Target, a bacterial addiction module toxin of the RelE/StbE family: MHIISIKMLREFWQKHPEAEGVLREWHSVVEHAEFSDFNHVRTMFNSADYVPPYTIFDVGGNNYRLVVIVRYRFKKVFVHKVMTHREYDDWNKLYRKGKG

Starting design, a 94-residue minibinder: GVSFEELEAVDDAESFEEMDRREKELQEKYGLTSEEIDDRIEERLLEEEAEYTLAEGPAELKELGIPNAEEIAKEAYETFMKQLEELKKKLENQ

Computed backbone of the complex, before any changes:
Amino acid sequence: MHIISIKMLREFWQKHPEAEGVLREWHSVVEHAEFSDFNHVRTMFNSADYVPPYTIFDVGGNNYRLVVIVRYRFKKVFVHKVMTHREYDDWNKLYRKGKG
Amino acid sequence: GVSFEELEAVDDAESFEEMDRREKELQEKYGLTSEEIDDRIEERLLEEEAEYTLAEGPAELKELGIPNAEEIAKEAYETFMKQLEELKKKLENQ
């Protein structure tokens, strides 16, 4: 998959140095993968969640969340947000409020 | 000023180290900070994702079997446009 924008990963680990290793690993795995659908994502990342249009990756033993959009047709992954678990809980509450 | 193609080349780098080299070249060429280059890249990416979400998002979600595809695509579009507006304000206050 082509990952857009890897700059967001770097910005996050500059603020959270402990996250660098797990985010580099996530990038390496996804960069070399070609996901066909969400079920394929789940075979490689079994804790991944789908909250349309977003795919949520759980990295660093549940410490961090990547909220992305996967464009399966174009083999692209757009990184929308990189968050701590706490930030994700807050984002998720606002997202559900807008839906609800 | 910095072109769309130059910003895209930074983001297309195959490694974080190559991305950094390309970004540094733009900083020196245009007299911009790392944050300014990064914000301009993000602005371009948000514009592209917003346009795609508006134009193709509903059909893409329907192909995946997702109910309420039009509403979901519209909400994502509005989210990207809000972020884009905030980023544009940041760039104006430089």
């Amino acid at each position: 998959m082509h990952i857009i924008s890897i700059k967001m990963l770097r910005e996050f680990w500059q603020k959270h140095p402990e996250a660098e290793g797990v985010l580099r690993e996530w990038h390496s795995v996804v960069e070399h993968a070609e996901f066909s659908d969400f079920n394929h994502v789940r075979t490689m990342f079994n804790s991944a969640d789908y909250v349309p249009p977003y795919t949520i990756f759980d990295v660093g033993g549940n410490n961090y969340r990547l909220v992305v959009i996967v464009r399966y047709r174009f083999k692209k992954v757009f990184v929308h947000k990189v968050m701590t678990h706490r930030e994700y809980d807050d984002w998720n509450k606002l997202y559900r409020k807008g839906k609800g | 000023g910095v072109s769309f193609e130059e910003l895209e080349a930074v983001d297309d780098a195959e490694s974080f180290e190559e991305m950094d080299r390309r970004e540094k070249e733009l900083q020196e060429k245009y007299g911009l900070t790392s944050e300014e280059i990064d914000d301009r890249i993000e602005e371009r990416l948000l514009e592209e994702e917003a346009e795609y979400t508006l134009a193709e998002g509903p059909a893409e979600l329907k192909e995946l079997g997702i109910p309420n595809a039009e509403e979901i695509a519209k909400e994502a579009y509005e989210t990207f446009m809000k972020q884009l507006e905030e980023l544009k304000k940041k760039l104006e206050n430089q």

The site combined a helical face, including target I6, K7, R10 and E11, with a region of strands and nearby turns, including target P53, I69, R71, R73 and F78. Both presented basic side chains beside nonpolar surface. All structures and binding effects described here were computed, not measured.

Residues belong to the binder unless marked as the target's. Each variant was made from, and compared with, the incumbent (the best design so far), and its mutations were carried forward only where stated.

## Variant 1

E17->A, D20->T and E49->M removed salt bridges to target R24, R10 and R71, respectively; E49 had also rested against target F78. The mutations were predicted to weaken affinity greatly. No reliable complex emerged. Lost charge pairing was a plausible cause, but no single mutation could be blamed.

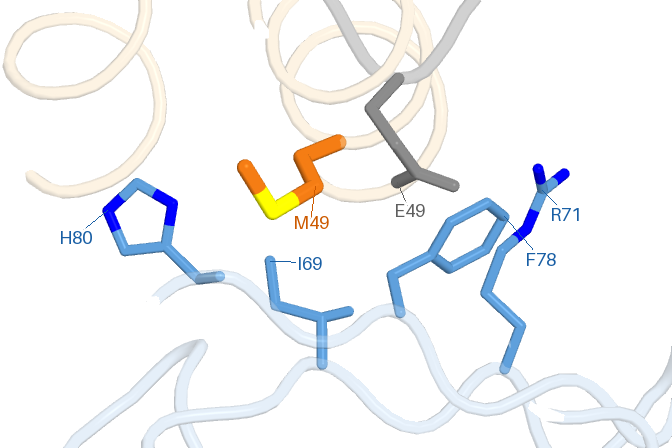
E49->M near target I69, R71, F78 and H80, with the old side chain gray, the new one orange and target residues blue. In every panel, a dashed line is a polar contact in that particular model; the description keeps to bonds found in a majority of the models.

## Variant 2

E49->R and E60->K reversed the charges of helix 3 residues that paired with target R71. The combination was computed to be strongly affinity-reducing. The binder could not be placed with confidence, perhaps because the new cations repelled that arginine.

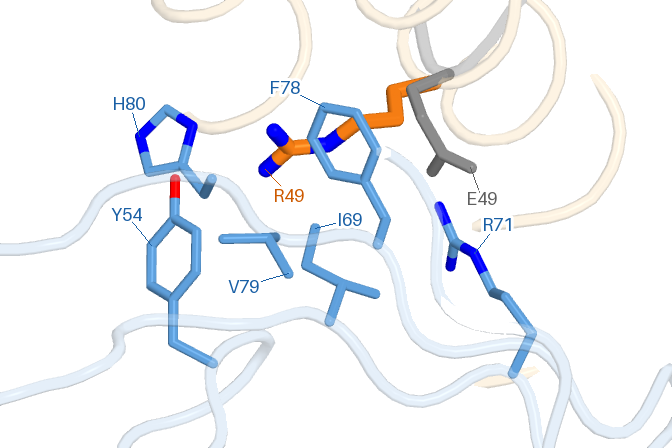
E49->R, laid onto the earlier design's pose, with target Y54, I69, R71, F78, V79 and H80.

## Variant 3

D20->G removed the partner of target R10, E60->D shortened a partner of target R71, and A76->V enlarged a helix 4 residue that grazed target P53 and Y54. The binder's modelled hold was far weaker. No clear binding mode remained. A lost salt bridge, a helix loosened by glycine, reduced reach or crowding could each have contributed.

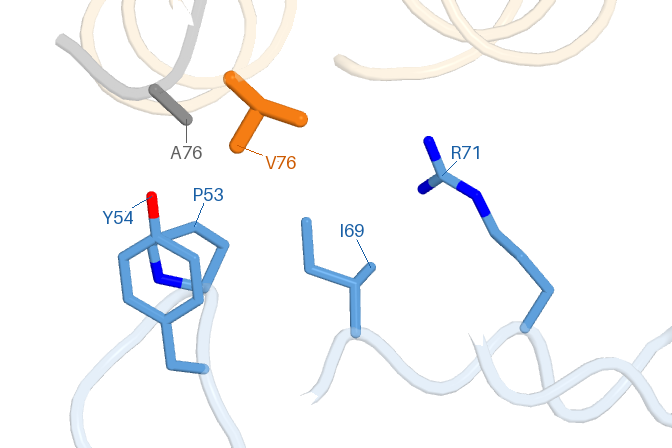
A76->V with target P53, Y54, I69 and R71.

## Variant 4

In helix 3, L45->F replaced a leucine lying against target I4 and S5, and Y52->F removed the hydroxyl from a ring contacting target R71 and F74. The variant was predicted to bind about as well as the incumbent. The binder shifted, with F45 meeting target I69 and F78, and F52 adding target R73 to the ring's contacts. The bridge from E17 to target R24 disappeared, suggesting that it was dispensable.

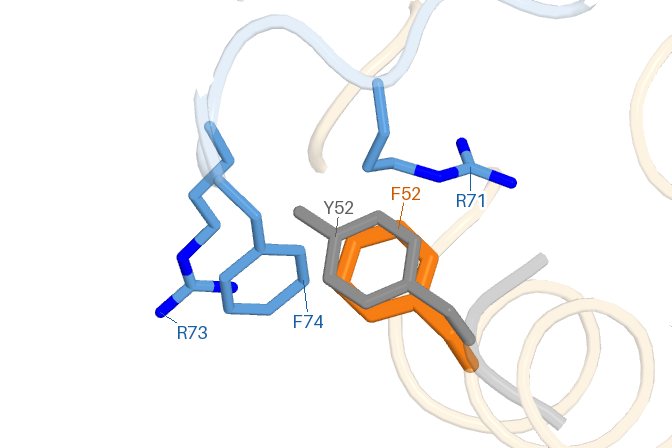
Y52->F with target R71, R73 and F74, the old binder laid onto the new pose.

## Variant 5

E23->D shortened the helix 2 partner of target K7, and L45->N put an amide where leucine had met target I4 and S5. This was a predicted gain for binding, and the variant became the incumbent. D23 kept the salt bridge and also lay against target K7, although near the like charge of target E11. N45 contacted target F78, and S34 gained hydrogen bonds to target K7 and E11. A closer fit around the lysine may have helped, but neither mutation was tested alone.

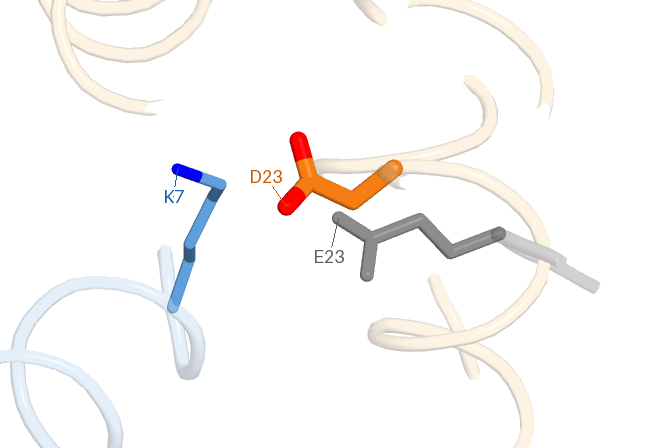
E23->D with target K7.

## Variant 6

D11->F replaced a helix 1 residue that touched target I4 and hydrogen-bonded to target S5, while E63->Q neutralized a partner of target R73. Predicted affinity fell sharply. No dependable structure was obtained; the ring may have been too bulky, or the lost charge costly.

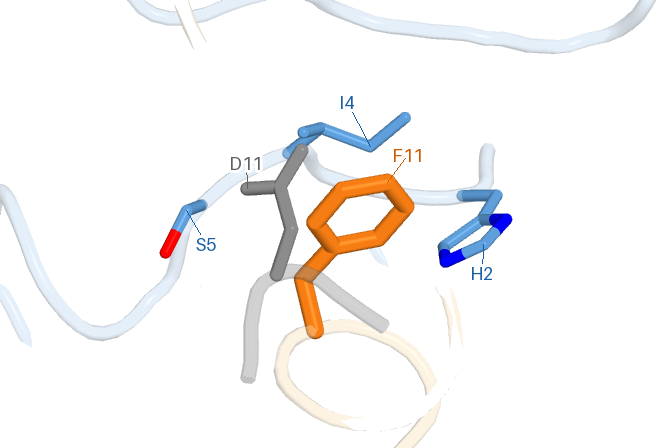
D11->F with target H2, I4 and S5.

## Variant 7

D11->I removed the same hydrogen-bonding side chain, and F16->M replaced a helix 2 ring nestled among target I6, L9, W13 and H27. The pair was modelled as severely affinity-reducing. The binder's position became uncertain. Flexible methionine may have filled the patch less well than a flat ring, and branched isoleucine may have fitted poorly beside target S5.

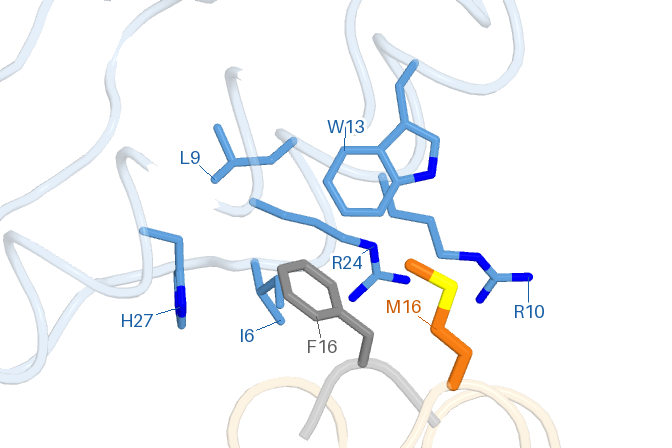
F16->M with target I6, L9, R10, W13, R24 and H27.

## Variant 8

D38->S removed a helix 3 charge that paired with target K7 but lay close to target E11. I72->T altered a helix 4 contact with target P52. The binder's predicted hold was stronger, and both mutations were carried forward. S38 hydrogen-bonded to target K7 and E11, while T72 kept the proline contact. A hydroxyl, able to donate and accept hydrogen bonds, plausibly suited these opposite charges better than a carboxylate, although its effect was not isolated.

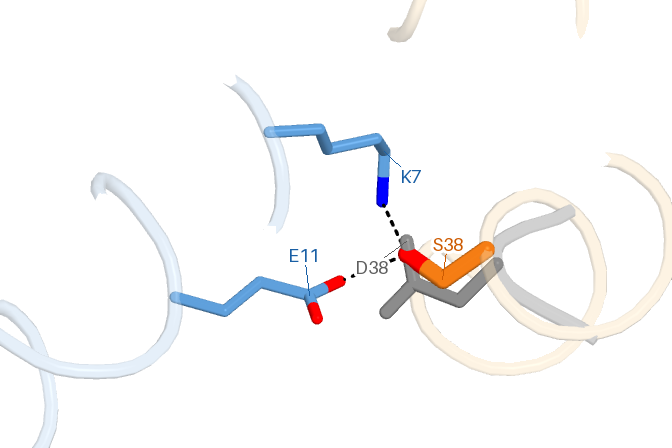
D38->S with target K7 and E11.

## Variant 9

E42->D shortened a helix 3 residue that touched target F78 and hydrogen-bonded to target H80. T79->V removed a hydroxyl from helix 4, beside target P53 and Y54. The variant was predicted to bind worse. D42 kept the hydrogen bond but lost target F78, and V79 additionally reached target Y95. These modest changes did not clearly explain the decline.

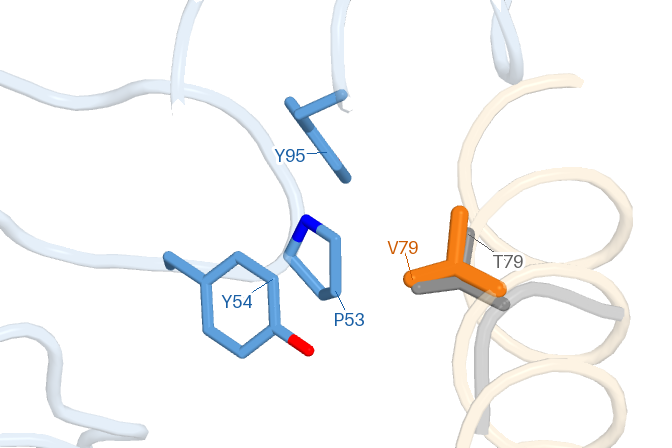
T79->V with target P53, Y54 and Y95.

## Variant 10

T79->V, again beside target P53 and Y54, was combined with Q83->D, which replaced a glutamine hydrogen-bonded to target Y54 and H80. The result was a computed loss for binding. V79 only brushed target Y54, and D83 retained only target H80. Looser contact with the tyrosine may have mattered; the recurrence of T79->V also made that mutation suspect.

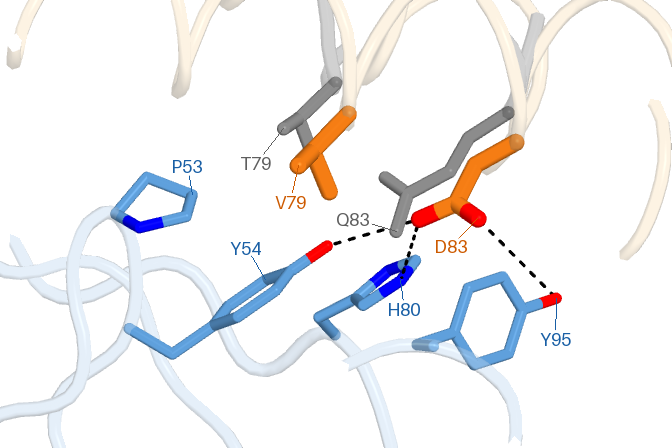
T79->V and Q83->D with target P53, Y54, H80 and Y95.

## Variant 11

D11->S shrank the residue beside target I4 and S5, E35->Y replaced one that scarcely reached target E11, and L91->I changed one without lasting target contact. Predicted affinity improved, and this variant became the incumbent. Y35 lay against target E11 and K15, S11 made only glancing contacts, and I91 still had no steady partner. Exchanging an acid near target E11 for a broad ring may have helped, as may a new contact between V10 and target K7; the contributions could not be separated.

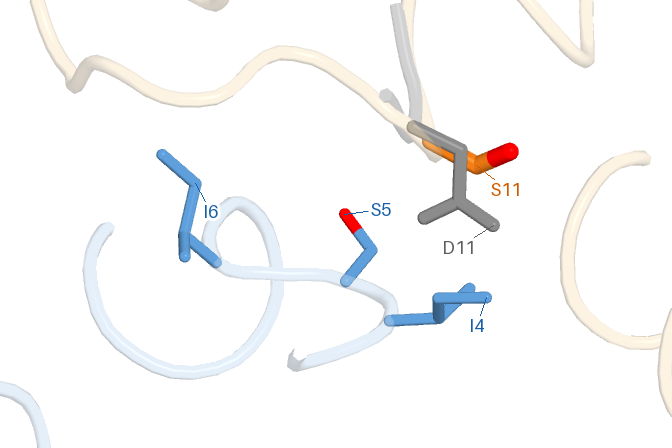
D11->S with target I4, S5 and I6.

## Variant 12

M19->S truncated a helix 2 residue lying across target I6, K7 and R10, and L64->M altered the contact with target Y72. The pair was computed to be roughly affinity-neutral and was not retained. S19 touched only target I6, while M64 kept the tyrosine contact. A new salt bridge from E75 to target K99 may have offset the lost packing.

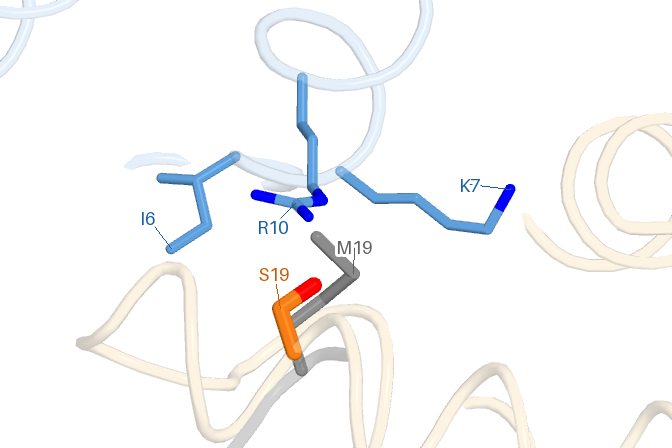
M19->S with target I6, K7 and R10.

## Variant 13

M19->F and L64->Y put rings at those same contacts, and T79->I enlarged a residue skimming target Y54 and Y95. The binder's modelled hold was much weaker. No trustworthy arrangement was found, and crowding at any of these positions was a possible cause.

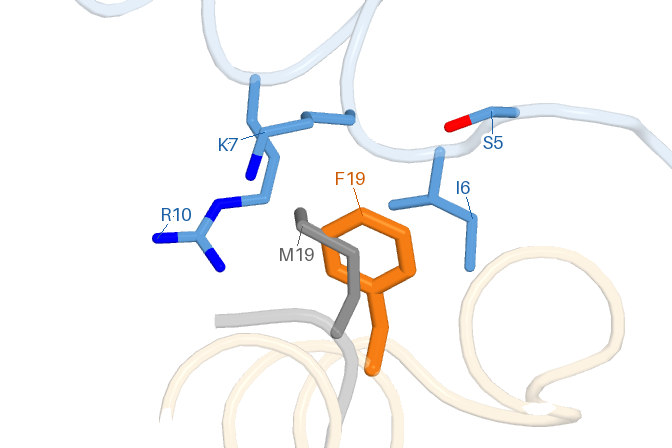
M19->F with target S5, I6, K7 and R10.

## Variant 14

E42->D and Q83->D shortened residues hydrogen-bonded to target H80 and Y54, respectively. The variant was expected to bind much as before, so the incumbent stayed. Both bonds were lost, but D83 formed a possibly compensating salt bridge with target K81. Each mutation had earlier accompanied T79->V, so this result pointed to the valine in variants 9 and 10, although the incumbent had since changed.

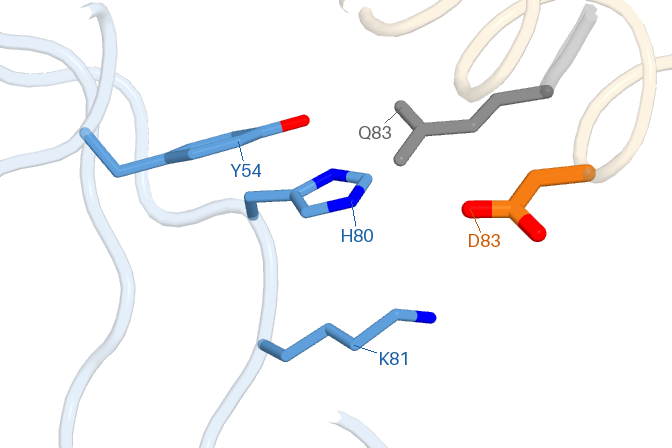
Q83->D with target Y54, H80 and K81.

## Variant 15

Y52->D removed a tyrosine that rested on target R71 and F74 and hydrogen-bonded to target R73. E60->D shortened an acid paired with target R71. This was a large predicted loss for binding. D52 bridged to target K76, and D60 to target R71 and R73. The added ion pairs apparently could not make up for lost aromatic packing, the shorter side chain at position 60, or both.

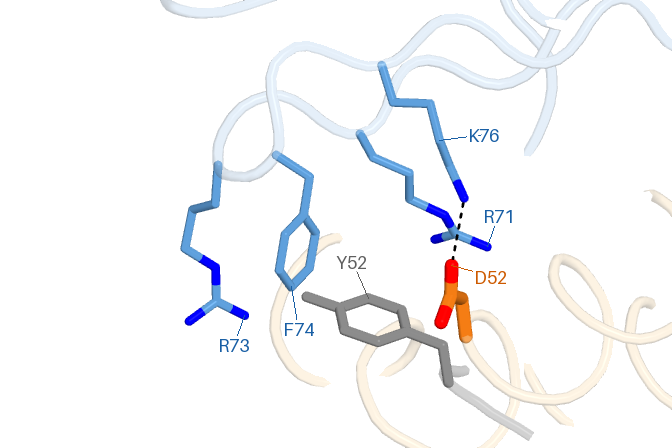
Y52->D with target R71, R73, F74 and K76.

## Variant 16

D20->Y removed the salt bridge to target R10, and A59->V enlarged a residue at the fringe of target R73. Computed affinity dropped steeply, and no convincing complex formed. As in variants 1 and 3, loss of D20 was a likely contributor, though never isolated.

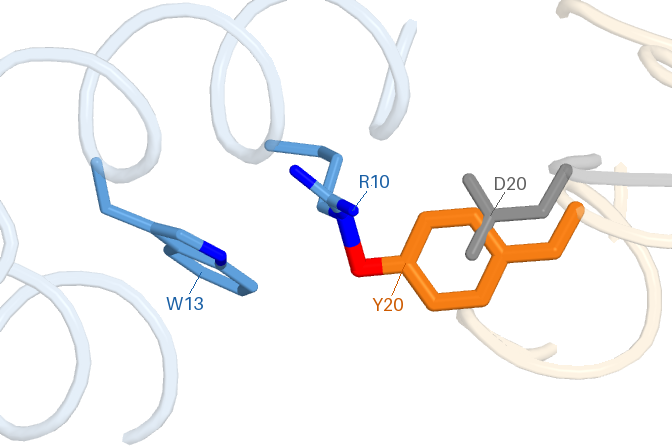
D20->Y with target R10 and W13.

## Variant 17

M19->Q made the contact with target I6, K7 and R10 more polar, and E60->Q neutralized a partner of target R71. The combination was predicted to be strongly affinity-reducing. Q19 still touched target I6 and K7. Q60 traded its salt bridge for a hydrogen bond to the backbone of target V70, and Y52 and E63 lost their bonds to target R73. Because position 19 had tolerated serine, the missing charge at 60 seemed the likelier cause.

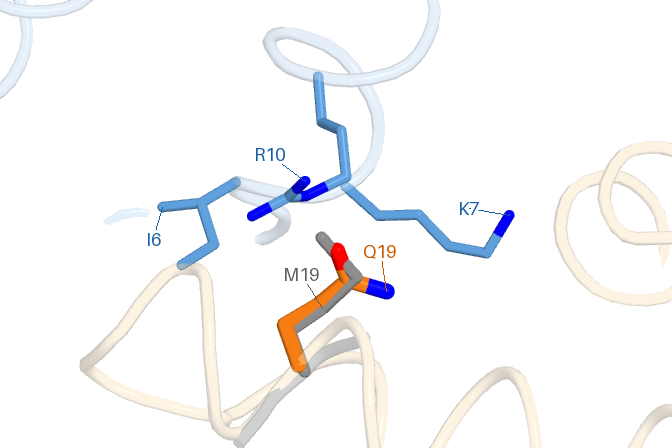
M19->Q with target I6, K7 and R10.

## Variant 18

E56->W replaced a salt-bridge partner of target R73, and F80->V shrank a helix 4 residue seated against target P53, Y54 and I69. The binder's computed hold was far weaker. W56 merely grazed target R73, and V80 hardly reached target P53. Lost charge pairing and an underfilled nonpolar patch were both plausible causes.

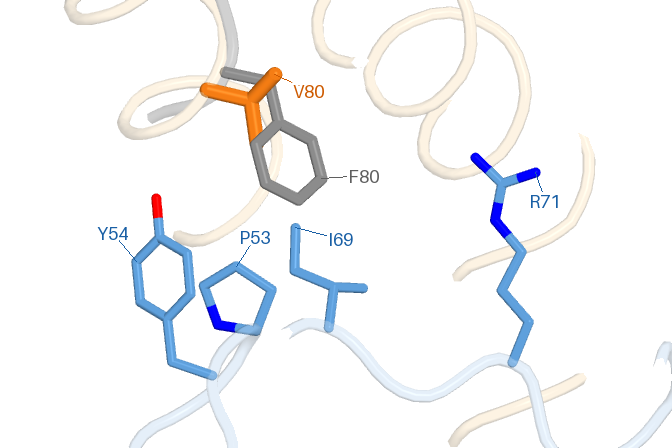
F80->V with target P53, Y54, I69 and R71.

## Variant 19

E14->Y changed a loop residue lightly touching target I6 and E31, Y35->E removed the ring against target E11 and K15, and L61->Y enlarged a residue brushing target Y50. The set was predicted to be about binding-neutral and was not kept. Y14 lay against and hydrogen-bonded to target H2, E35 paired with target K15, and Y61 stayed peripheral. The new contacts may have balanced the lost packing.

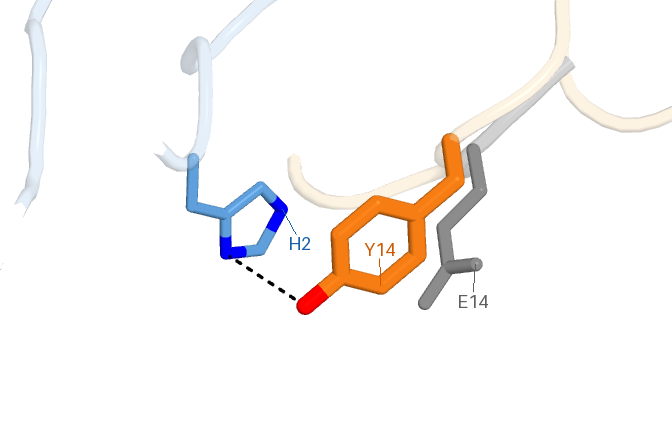
E14->Y with target H2.

## Final design

The best design overall was variant 11: GVSFEELEAVSDAESFEEMDRRDKELQEKYGLTSYEISDRIEERNLEEEAEYTLAEGPAELKELGIPNAEETAKEAYETFMKQLEELKKKIENQ

It carried D11->S, E23->D, E35->Y, D38->S, L45->N, I72->T and L91->I, and was predicted to bind far better than the starting design, with a confidently modelled interface.

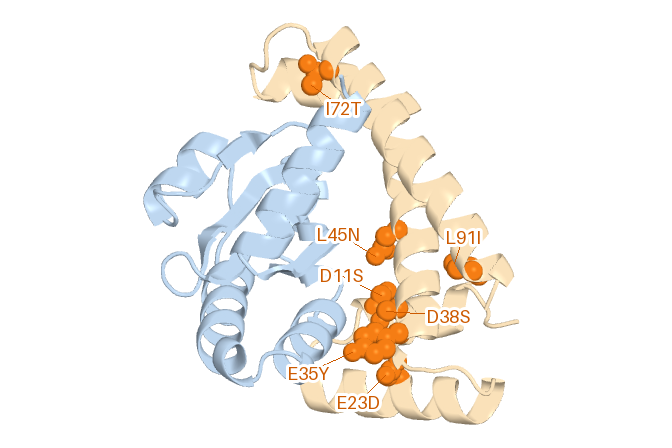
The final complex, with the target pale blue, the binder pale orange and side chains that differ from the start as orange spheres.

## What the predictions favored

The predictions favored acids facing the target's basic residues: D20 at target R10, D23 at target K7, E49 and E60 at target R71, and E56 and E63 at target R73. They also favored aromatic anchors, with F16 among target I6, L9, W13 and H27, Y52 against target R71 and F74, and F80 on target P53, Y54 and I69. Near the acidic target E11, the preferred design used uncharged S38 and Y35, and it placed compact polar residues at 11, 45 and 72.

The changes to avoid, by the same predictions, were replacing D20, E49 or E60 (even with aspartate at 60), removing the anchoring rings, adding bulky nonpolar residues at 11, and making T79 nonpolar. Positions 42 and 83 appeared more tolerant, as did 19 toward serine and 52 toward phenylalanine. Because every variant combined mutations, these preferences remained inferences.